Interviewer: A proline in one of the target's loops is surrounded by binder side chains. The target is a nuclear transport factor 2 family protein from Streptomyces, and the binder is a nanobody.

The target sequence: MARIPIPPFRSHGRGRSPCDSPVTVGPLLRPGATAHLNPETLADHAAIKDVTAAYGHYYDSGDFDGLRELFTEDVRYEFVPETPPFPGRVEGRENVMRALVEQWRHNRHTLGAHQRHVTTNIVVLRQRDSTAETRSLLTATLAYEDGRHEVRRTGGYADILRKEDGCWRFARRQLRFAGLLTPGVPLTLE

The starting nanobody: EVQLVESGGGLVQAGGSLRLSCAASGSLFNVWVMGWYRQAPGKQRVVVASIFVDGFALYSNSVKGRFTISRDNAKNTVYLQMNSLKPEDTAVYYCWLLGYGGRQYWGQGTQVTVSS

Computed backbone of the complex, before any changes:
């Protein structure tokens, strides 16, 4: 069953850590307001934005040790719409890492291309002591060995982050593709 | 020209099992991902399971623990072992292949019907 660590989510199951974080992510932050920022929350605010941006740096360079550390063990990664070869939801850090590494290898070794995640317009919508919610935009580009560059796709991320042992990590990442919602796959005629 | 041939569909009682297979014919080389989609009446086609060349597999949540995907790379054949079938598994199941060049190939589909 899918876990939802935001307000529609319920407390997690039995047998987990006695310090399981609450599912609420805090009040909506007004862009530009400072009423909810103090020295402690400001540091967290900055770290949350760094993690959101760091994903592309680690993924694109093939630093999978760094990339792995950006995810909670129970991370849920969702694709909207469902994007072959992946189901619409991949659960667990090991499965997510394997899926991302397979896609990276395909881009580099089959397409002969270096993908770059240009993540922009990062906004922290909600923040509490140990949970946060962000939105960002994505422009994914490909750079080929022959000097060609192209925009591969555009979209955005909706993220829930959780703080664990002093480190902010993605607990849920939803990738949405803007303007590229493909109708169902074509049926083979008989 | 590449053709995909599914087999193994049919009618089965709830709790039963079926094994689907799909073989690719033609000049297909180096298939990166093999998989199965299904389309229930009135619904969109969705991923059931995918398996990469090295055996790494991903499953939709609705079939985890009940279905097992496997592949034979030498024969360009993918299999789906479906156990503990439920009426909600009733659908047309489509074989699907993704080549390293990004080209997708689809089978004609095989009906699976699970009666209560």
């Amino acid at each position: 069953m899918a876990r939802i660590p935001i307000p529609p989510f319920r407390s997690h199951g039995r047998g987990r850590s006695p310090c399981d974080s609450p599912v609420t992510v805090g009040p909506l932050l007004r862009p530009g307001a400072t009423a909810h920022l103090n020295p402690e929350t400001l540091a967290d605010h900055a770290a949350i934005k760094d993690v959101t941006a760091a994903y592309g740096h680690y993924y694109d360079s093939g630093d999978f040790d760094g990339l792995r550390e950006l995810f909670t063990e129970d991370v849920r990664y969702e694709f909207v719409p469902e994007t072959p070869p992946f189901p619409g939801r991949v659960e667990g850090r090991e499965n997510v890492m394997r899926a991302l590494v397979e896609q990276w290898r395909h881009n580099r070794h089959t397409l002969g291309a270096h993908q770059r995640h240009v993540t922009t317009n990062i906004v922290v919508l909600r923040q509490r002591d140990s949970t946060a919610e962000t939105r960002s935009l994505l422009t994914a580009t490909l750079a080929y060995e022959d000097g060609r560059h192209e925009v591969r796709r555009t979209g955005g991320y909706a993220d829930i982050l959780r703080k664990e042992d002093g480190c902010w990590r993605f607990a849920r990442r939803q990738l949405r593709f803007a303007g590229l919602l493909t109708p169902g796959v074509p049926l083979t005629l008989e | 020209e590449v053709q995909l041939v599914e087999s193994g569909g049919g009618l089965v009682q709830a709790g039963g099992s079926l094994r689907l297979s799909c073989a690719a014919s033609g000049s297909l080389f180096n298939v990166w991902v093999m998989g199965w989609y299904r389309q229930a009446p009135g619904k969109q086609r969705v991923v059931v399971a995918s398996i990469f060349v090295d055996g790494f597999a991903l499953y939709s949540n609705s079939v985890k623990g009940r279905f097992t995907i496997s592949r034979d790379n030498a024969k360009n054949t993918v299999y789906l072992q479906m156990n503990s079938l439920k009426p909600e598994d009733t659908a047309v199941y489509y074989c699907w292949l993704l080549g390293y060049g990004g080209r997708q190939y689809w089978g004609q589909g095989t009906q699976v019907t699970v009666s209560s």

What does the site look like?

Designer: That proline is Pro85, in a loop running from Glu82 to Pro87. Beside it, a target helix presents Asn95, Arg98, Ala99, Glu102 and His106. Numbering is sequential along each chain, not by an antibody scheme. Every structure and every shift in binding here is computed, with no measurement to confirm it.

Interviewer: The first round is D54G+G101L. What do those binder residues touch?

Designer: Asp54, in CDR2, forms a salt bridge with target Arg98 but lies near the like-charged Glu102. Gly101, in CDR3, grazes target Thr110. Predicted affinity is about unchanged. Neither new residue keeps a steady contact, and losing an attraction along with a repulsion may roughly cancel out.

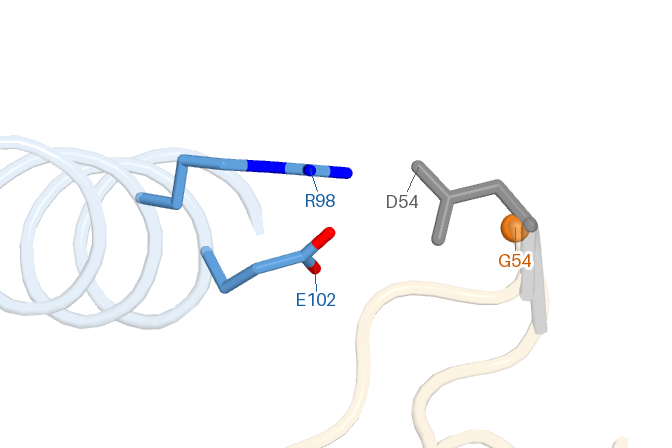
D54G beside target Arg98 and Glu102, with the old side chain gray, the new one orange and target residues blue. In every panel, a dashed line is a polar contact in that particular model; the text follows the consensus of the predictions, so the two can differ.

Interviewer: What about F56D?

Designer: Phe56, in CDR2, rests against Asn95, Arg98 and Ala99 on the target helix. The variant is far less likely to bind, by the model, which finds no reliable placement for it. A small, charged aspartate probably cannot replace the ring's broad nonpolar surface, even with an arginine nearby.

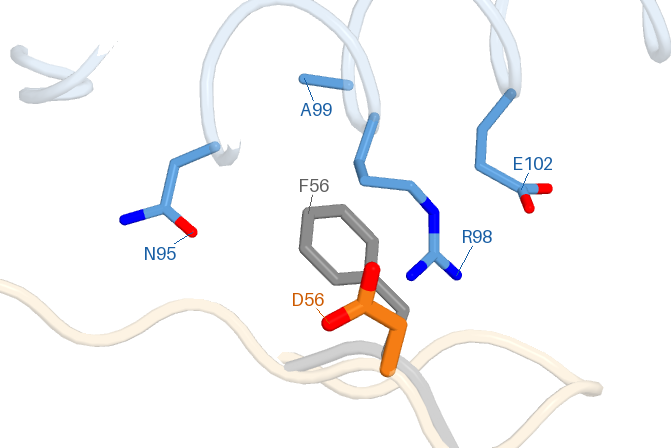
F56D overlaid on the parent's pose, near target Asn95, Arg98, Ala99 and Glu102.

Interviewer: And S50K?

Designer: Ser50, in CDR2, hydrogen-bonds to the backbone of target Pro85. Lysine comes out far behind in the prediction, without a trustworthy pose. Its long, charged side chain likely has no room so close to the loop.

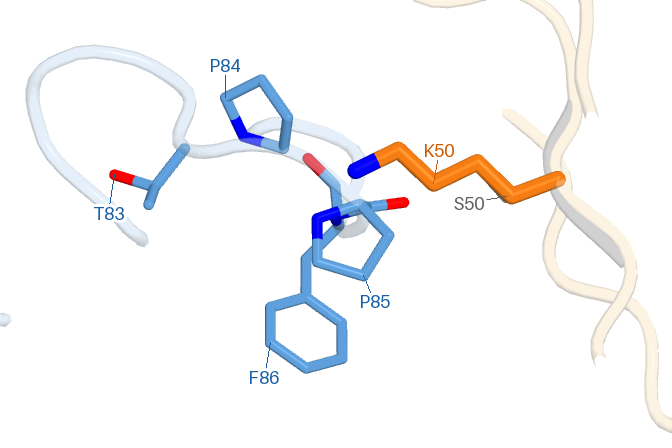
S50K overlaid on the parent's pose, by target residues Thr83 to Phe86.

Interviewer: How does F56I+Y100F fare?

Designer: Phe56 covers that helix patch, while Tyr100, in CDR3, touches target Thr110 and makes a backbone hydrogen bond to His106. The pair scores far below the parent, and its position on the target is uncertain. Branched isoleucine may be a poor stand-in for a flat ring, though Y100F could contribute.

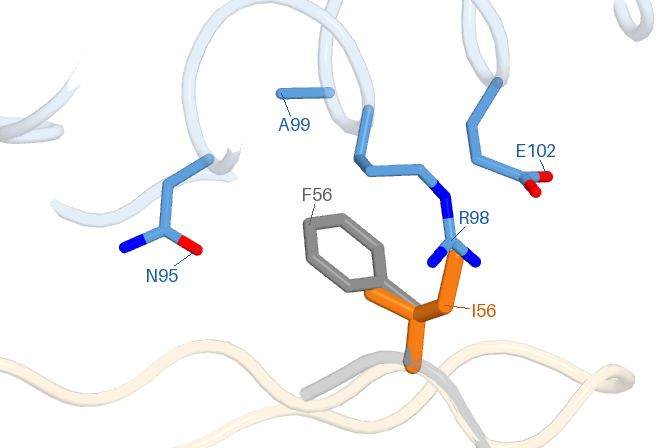
F56I overlaid on the parent's pose, facing target Asn95, Arg98, Ala99 and Glu102.

Interviewer: Next is S50G+L58R.

Designer: Ser50 holds the Pro85 backbone, and binder Leu58 lies against target Phe86 and Pro87. This variant is predicted to bind much more weakly, and no convincing complex emerges. Glycine removes the hydroxyl and arginine brings charge to a nonpolar patch, so either could be responsible.

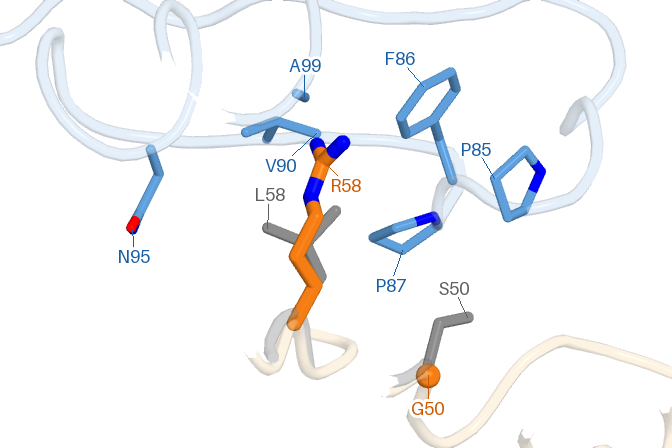
L58R and S50G overlaid on the parent's pose, with target residues including Pro85, Phe86 and Pro87.

Interviewer: What happens with F56Q+L98V?

Designer: Phe56 sits on the helix, and the binder's Leu98, in CDR3, touches target Pro85. Predicted affinity is much lower, with no dependable pose. Polar glutamine may cover the helix badly, and shorter valine may not reach the proline. Their effects can't be separated.

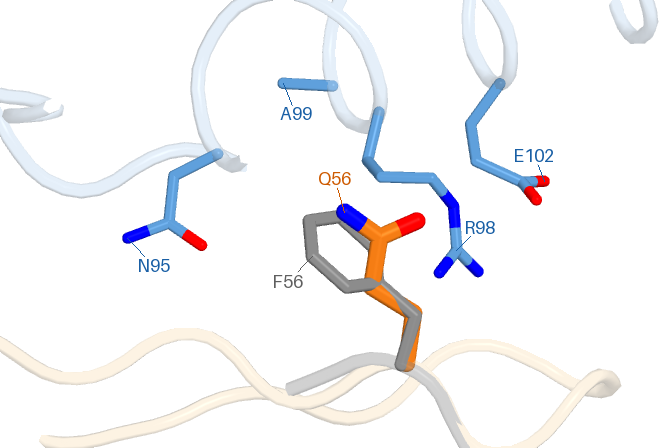
F56Q overlaid on the parent's pose, alongside target Asn95, Arg98, Ala99 and Glu102.

Interviewer: And D54T?

Designer: Asp54 is caught between the target's attractive Arg98 and repulsive Glu102. With threonine, the nanobody is predicted to bind more tightly, and this becomes the parent. Thr54 gives up the salt bridge but hydrogen-bonds to Glu102. It plausibly turns a repulsion into an attraction, whereas glycine could only remove it.

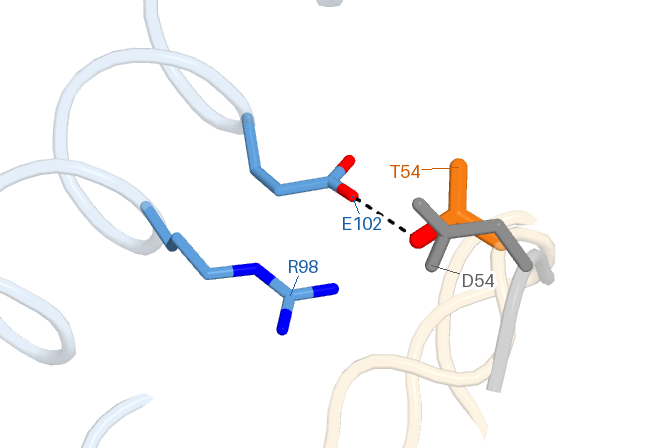
D54T with target Arg98 and Glu102.

Interviewer: What does L98I do?

Designer: In this parent, binder Leu98 has no steady hold on the target. Isoleucine comes out ahead in the prediction and is carried forward. Ile98 meets target Pro85, and binder Phe52 regains a contact with Phe86. Branching closer to the backbone may seat the side chain better against the proline ring.

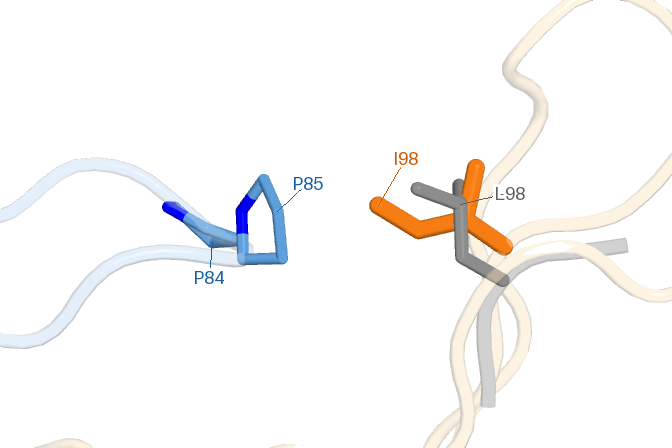
L98I next to target Pro84 and Pro85.

Interviewer: Then W32S+F52Y?

Designer: Trp32, in CDR1, leans on target Glu102, Gln103 and His106. Phe52, in CDR2, spans Pro85, Phe86 and Glu102. The variant scores far below the parent. Ser32 hydrogen-bonds to His106 but loses the tryptophan's packing, Tyr52 misses Phe86, and Ile98 leaves Pro85. New contacts from binder Val47 and Leu58 apparently don't compensate, and neither substitution can be singled out.

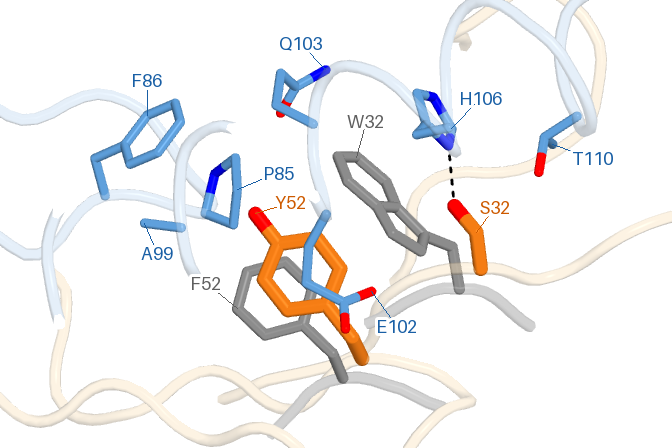
F52Y and W32S among target residues including Pro85, Phe86, Glu102, Gln103 and His106.

Interviewer: How about L58I+W96F?

Designer: Leu58 now touches target Phe86, Pro87 and Val90, and Trp96, in CDR3, lies against Pro84 and Pro85. Predicted affinity is lower. Phe96 keeps both prolines, but Ile58 loses Phe86, and other contacts come and go across the interface. The altered branching or the smaller ring may loosen the fit around the loop.

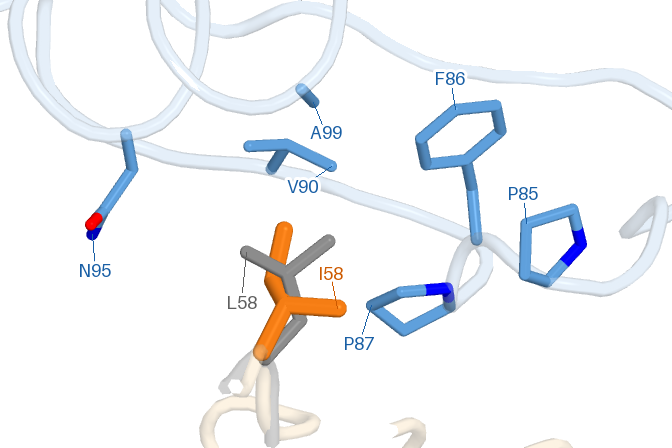
L58I with target residues including Phe86, Pro87 and Val90.

Interviewer: What of F56M+G101H?

Designer: Phe56 still covers target Asn95, Arg98 and Ala99, while Gly101 just brushes Leu111. By the model, this pair is much less likely to bind and has no settled pose. Histidine may play a part, but every variant lacking Phe56 fares badly, which suggests that being nonpolar isn't enough without the ring.

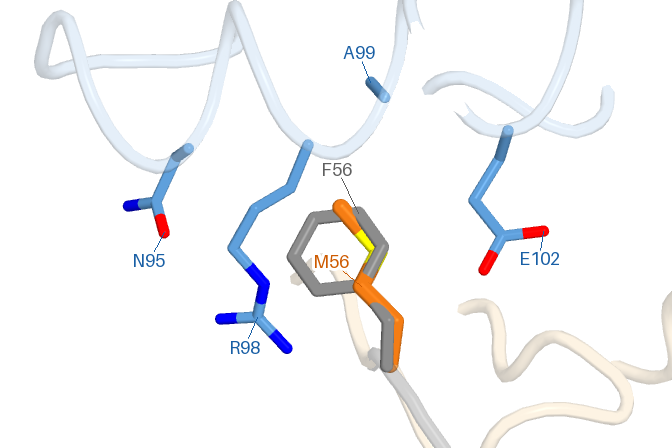
F56M overlaid on the parent's pose, against target Asn95, Arg98, Ala99 and Glu102.

Interviewer: And V53N?

Designer: Val53 is in CDR2 but makes no lasting contact with the target. The variant scores level with the parent, which stays. Asn53 finds no partner either, probably explaining the tolerance.

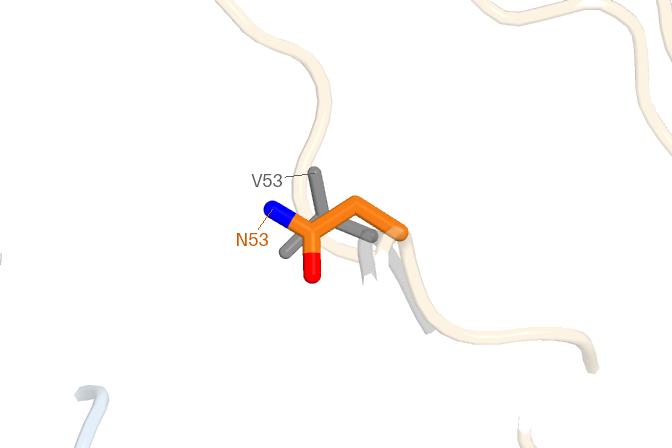
V53N, with no target residue close enough to draw.

Interviewer: What follows from G99S+Y100N?

Designer: The binder's Gly99 skims target His106, and Tyr100 in this parent touches only Thr110. The pair is more likely to bind, by the model, and becomes the parent. Asn100 nestles against His106 and Thr110, restoring the backbone hydrogen bond to His106, while Ser99 has no steady contact. Elsewhere, target Glu102 gains Phe56 and loses Trp32. Compact asparagine may let CDR3 settle closer, though serine could help shape that loop.

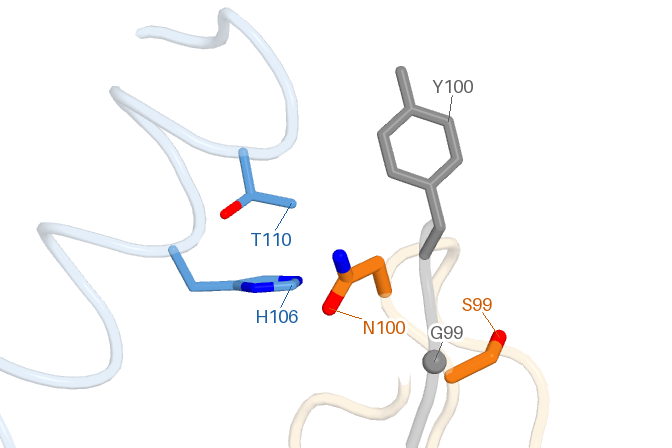
Y100N and G99S near target His106 and Thr110.

Interviewer: And A57K?

Designer: Ala57, in CDR2, has no steady target contact. The prediction hardly moves, so the parent is kept. Lys57 also stays clear of the target, presumably leaving its charge in solvent.

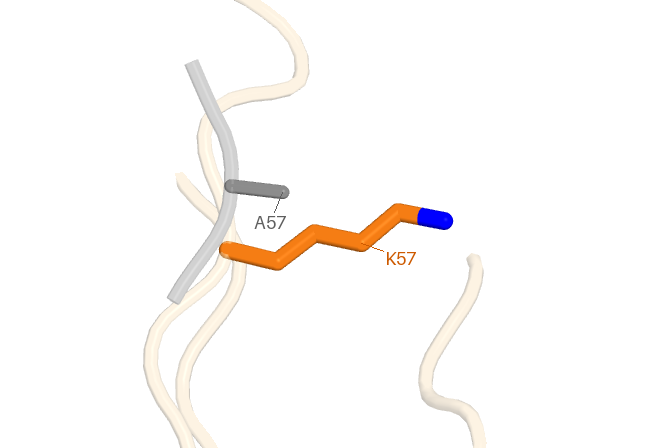
A57K, with no target residue near enough to show.

Interviewer: What about F52L?

Designer: Phe52 bridges target Pro85 and Glu102. Leucine is predicted to bind far more weakly, and the model cannot place the variant with confidence. It likely lacks the reach and flat face needed to span loop and helix.

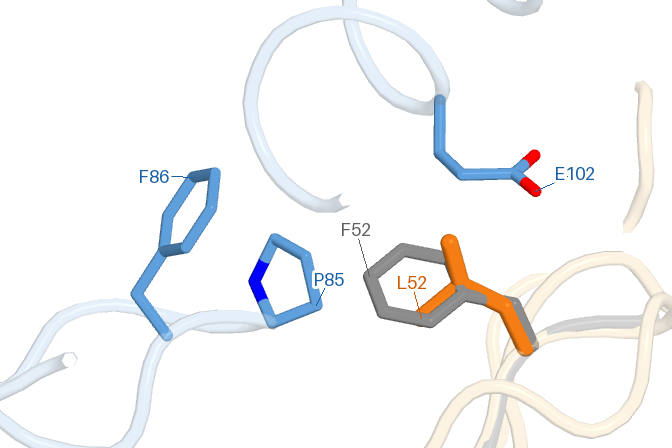
F52L overlaid on the parent's pose, by target Pro85, Phe86 and Glu102.

Interviewer: Which design is best overall?

Designer: The one carrying D54T+L98I+G99S+Y100N. It comes out far ahead of the start in the prediction, with a confidently modelled interface.

Its sequence: EVQLVESGGGLVQAGGSLRLSCAASGSLFNVWVMGWYRQAPGKQRVVVASIFVTGFALYSNSVKGRFTISRDNAKNTVYLQMNSLKPEDTAVYYCWLISNGGRQYWGQGTQVTVSS

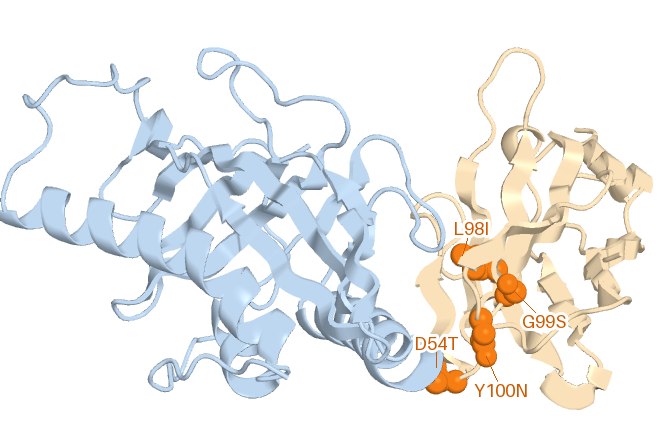
The final complex, with the target pale blue, the binder pale orange and side chains that differ from the start as orange spheres.

Interviewer: So what does this target want from a binder?

Designer: The predictions favor aromatic rings at binder positions 52 and 56, with Phe52 joining loop to helix and Phe56 covering the helix. Around the target's proline-rich loop, they favor Ile98 and a small, hydrogen-bonding Ser50. Leu58, Trp96 and Trp32 look worth keeping, though each is changed only in a pair. Framework Val47 and Asn61 add hydrogen bonds to target Glu82 and Glu91, but their importance is untested.

Facing target Glu102, the model prefers a neutral hydrogen-bond donor, Thr54, to an acid. Near His106, it prefers Ser99 with Asn100. Positions 53 and 57 tolerate the polar residues tried, with no predicted gain. The predictions argue against giving up either phenylalanine ring, or crowding the loop with long, charged side chains.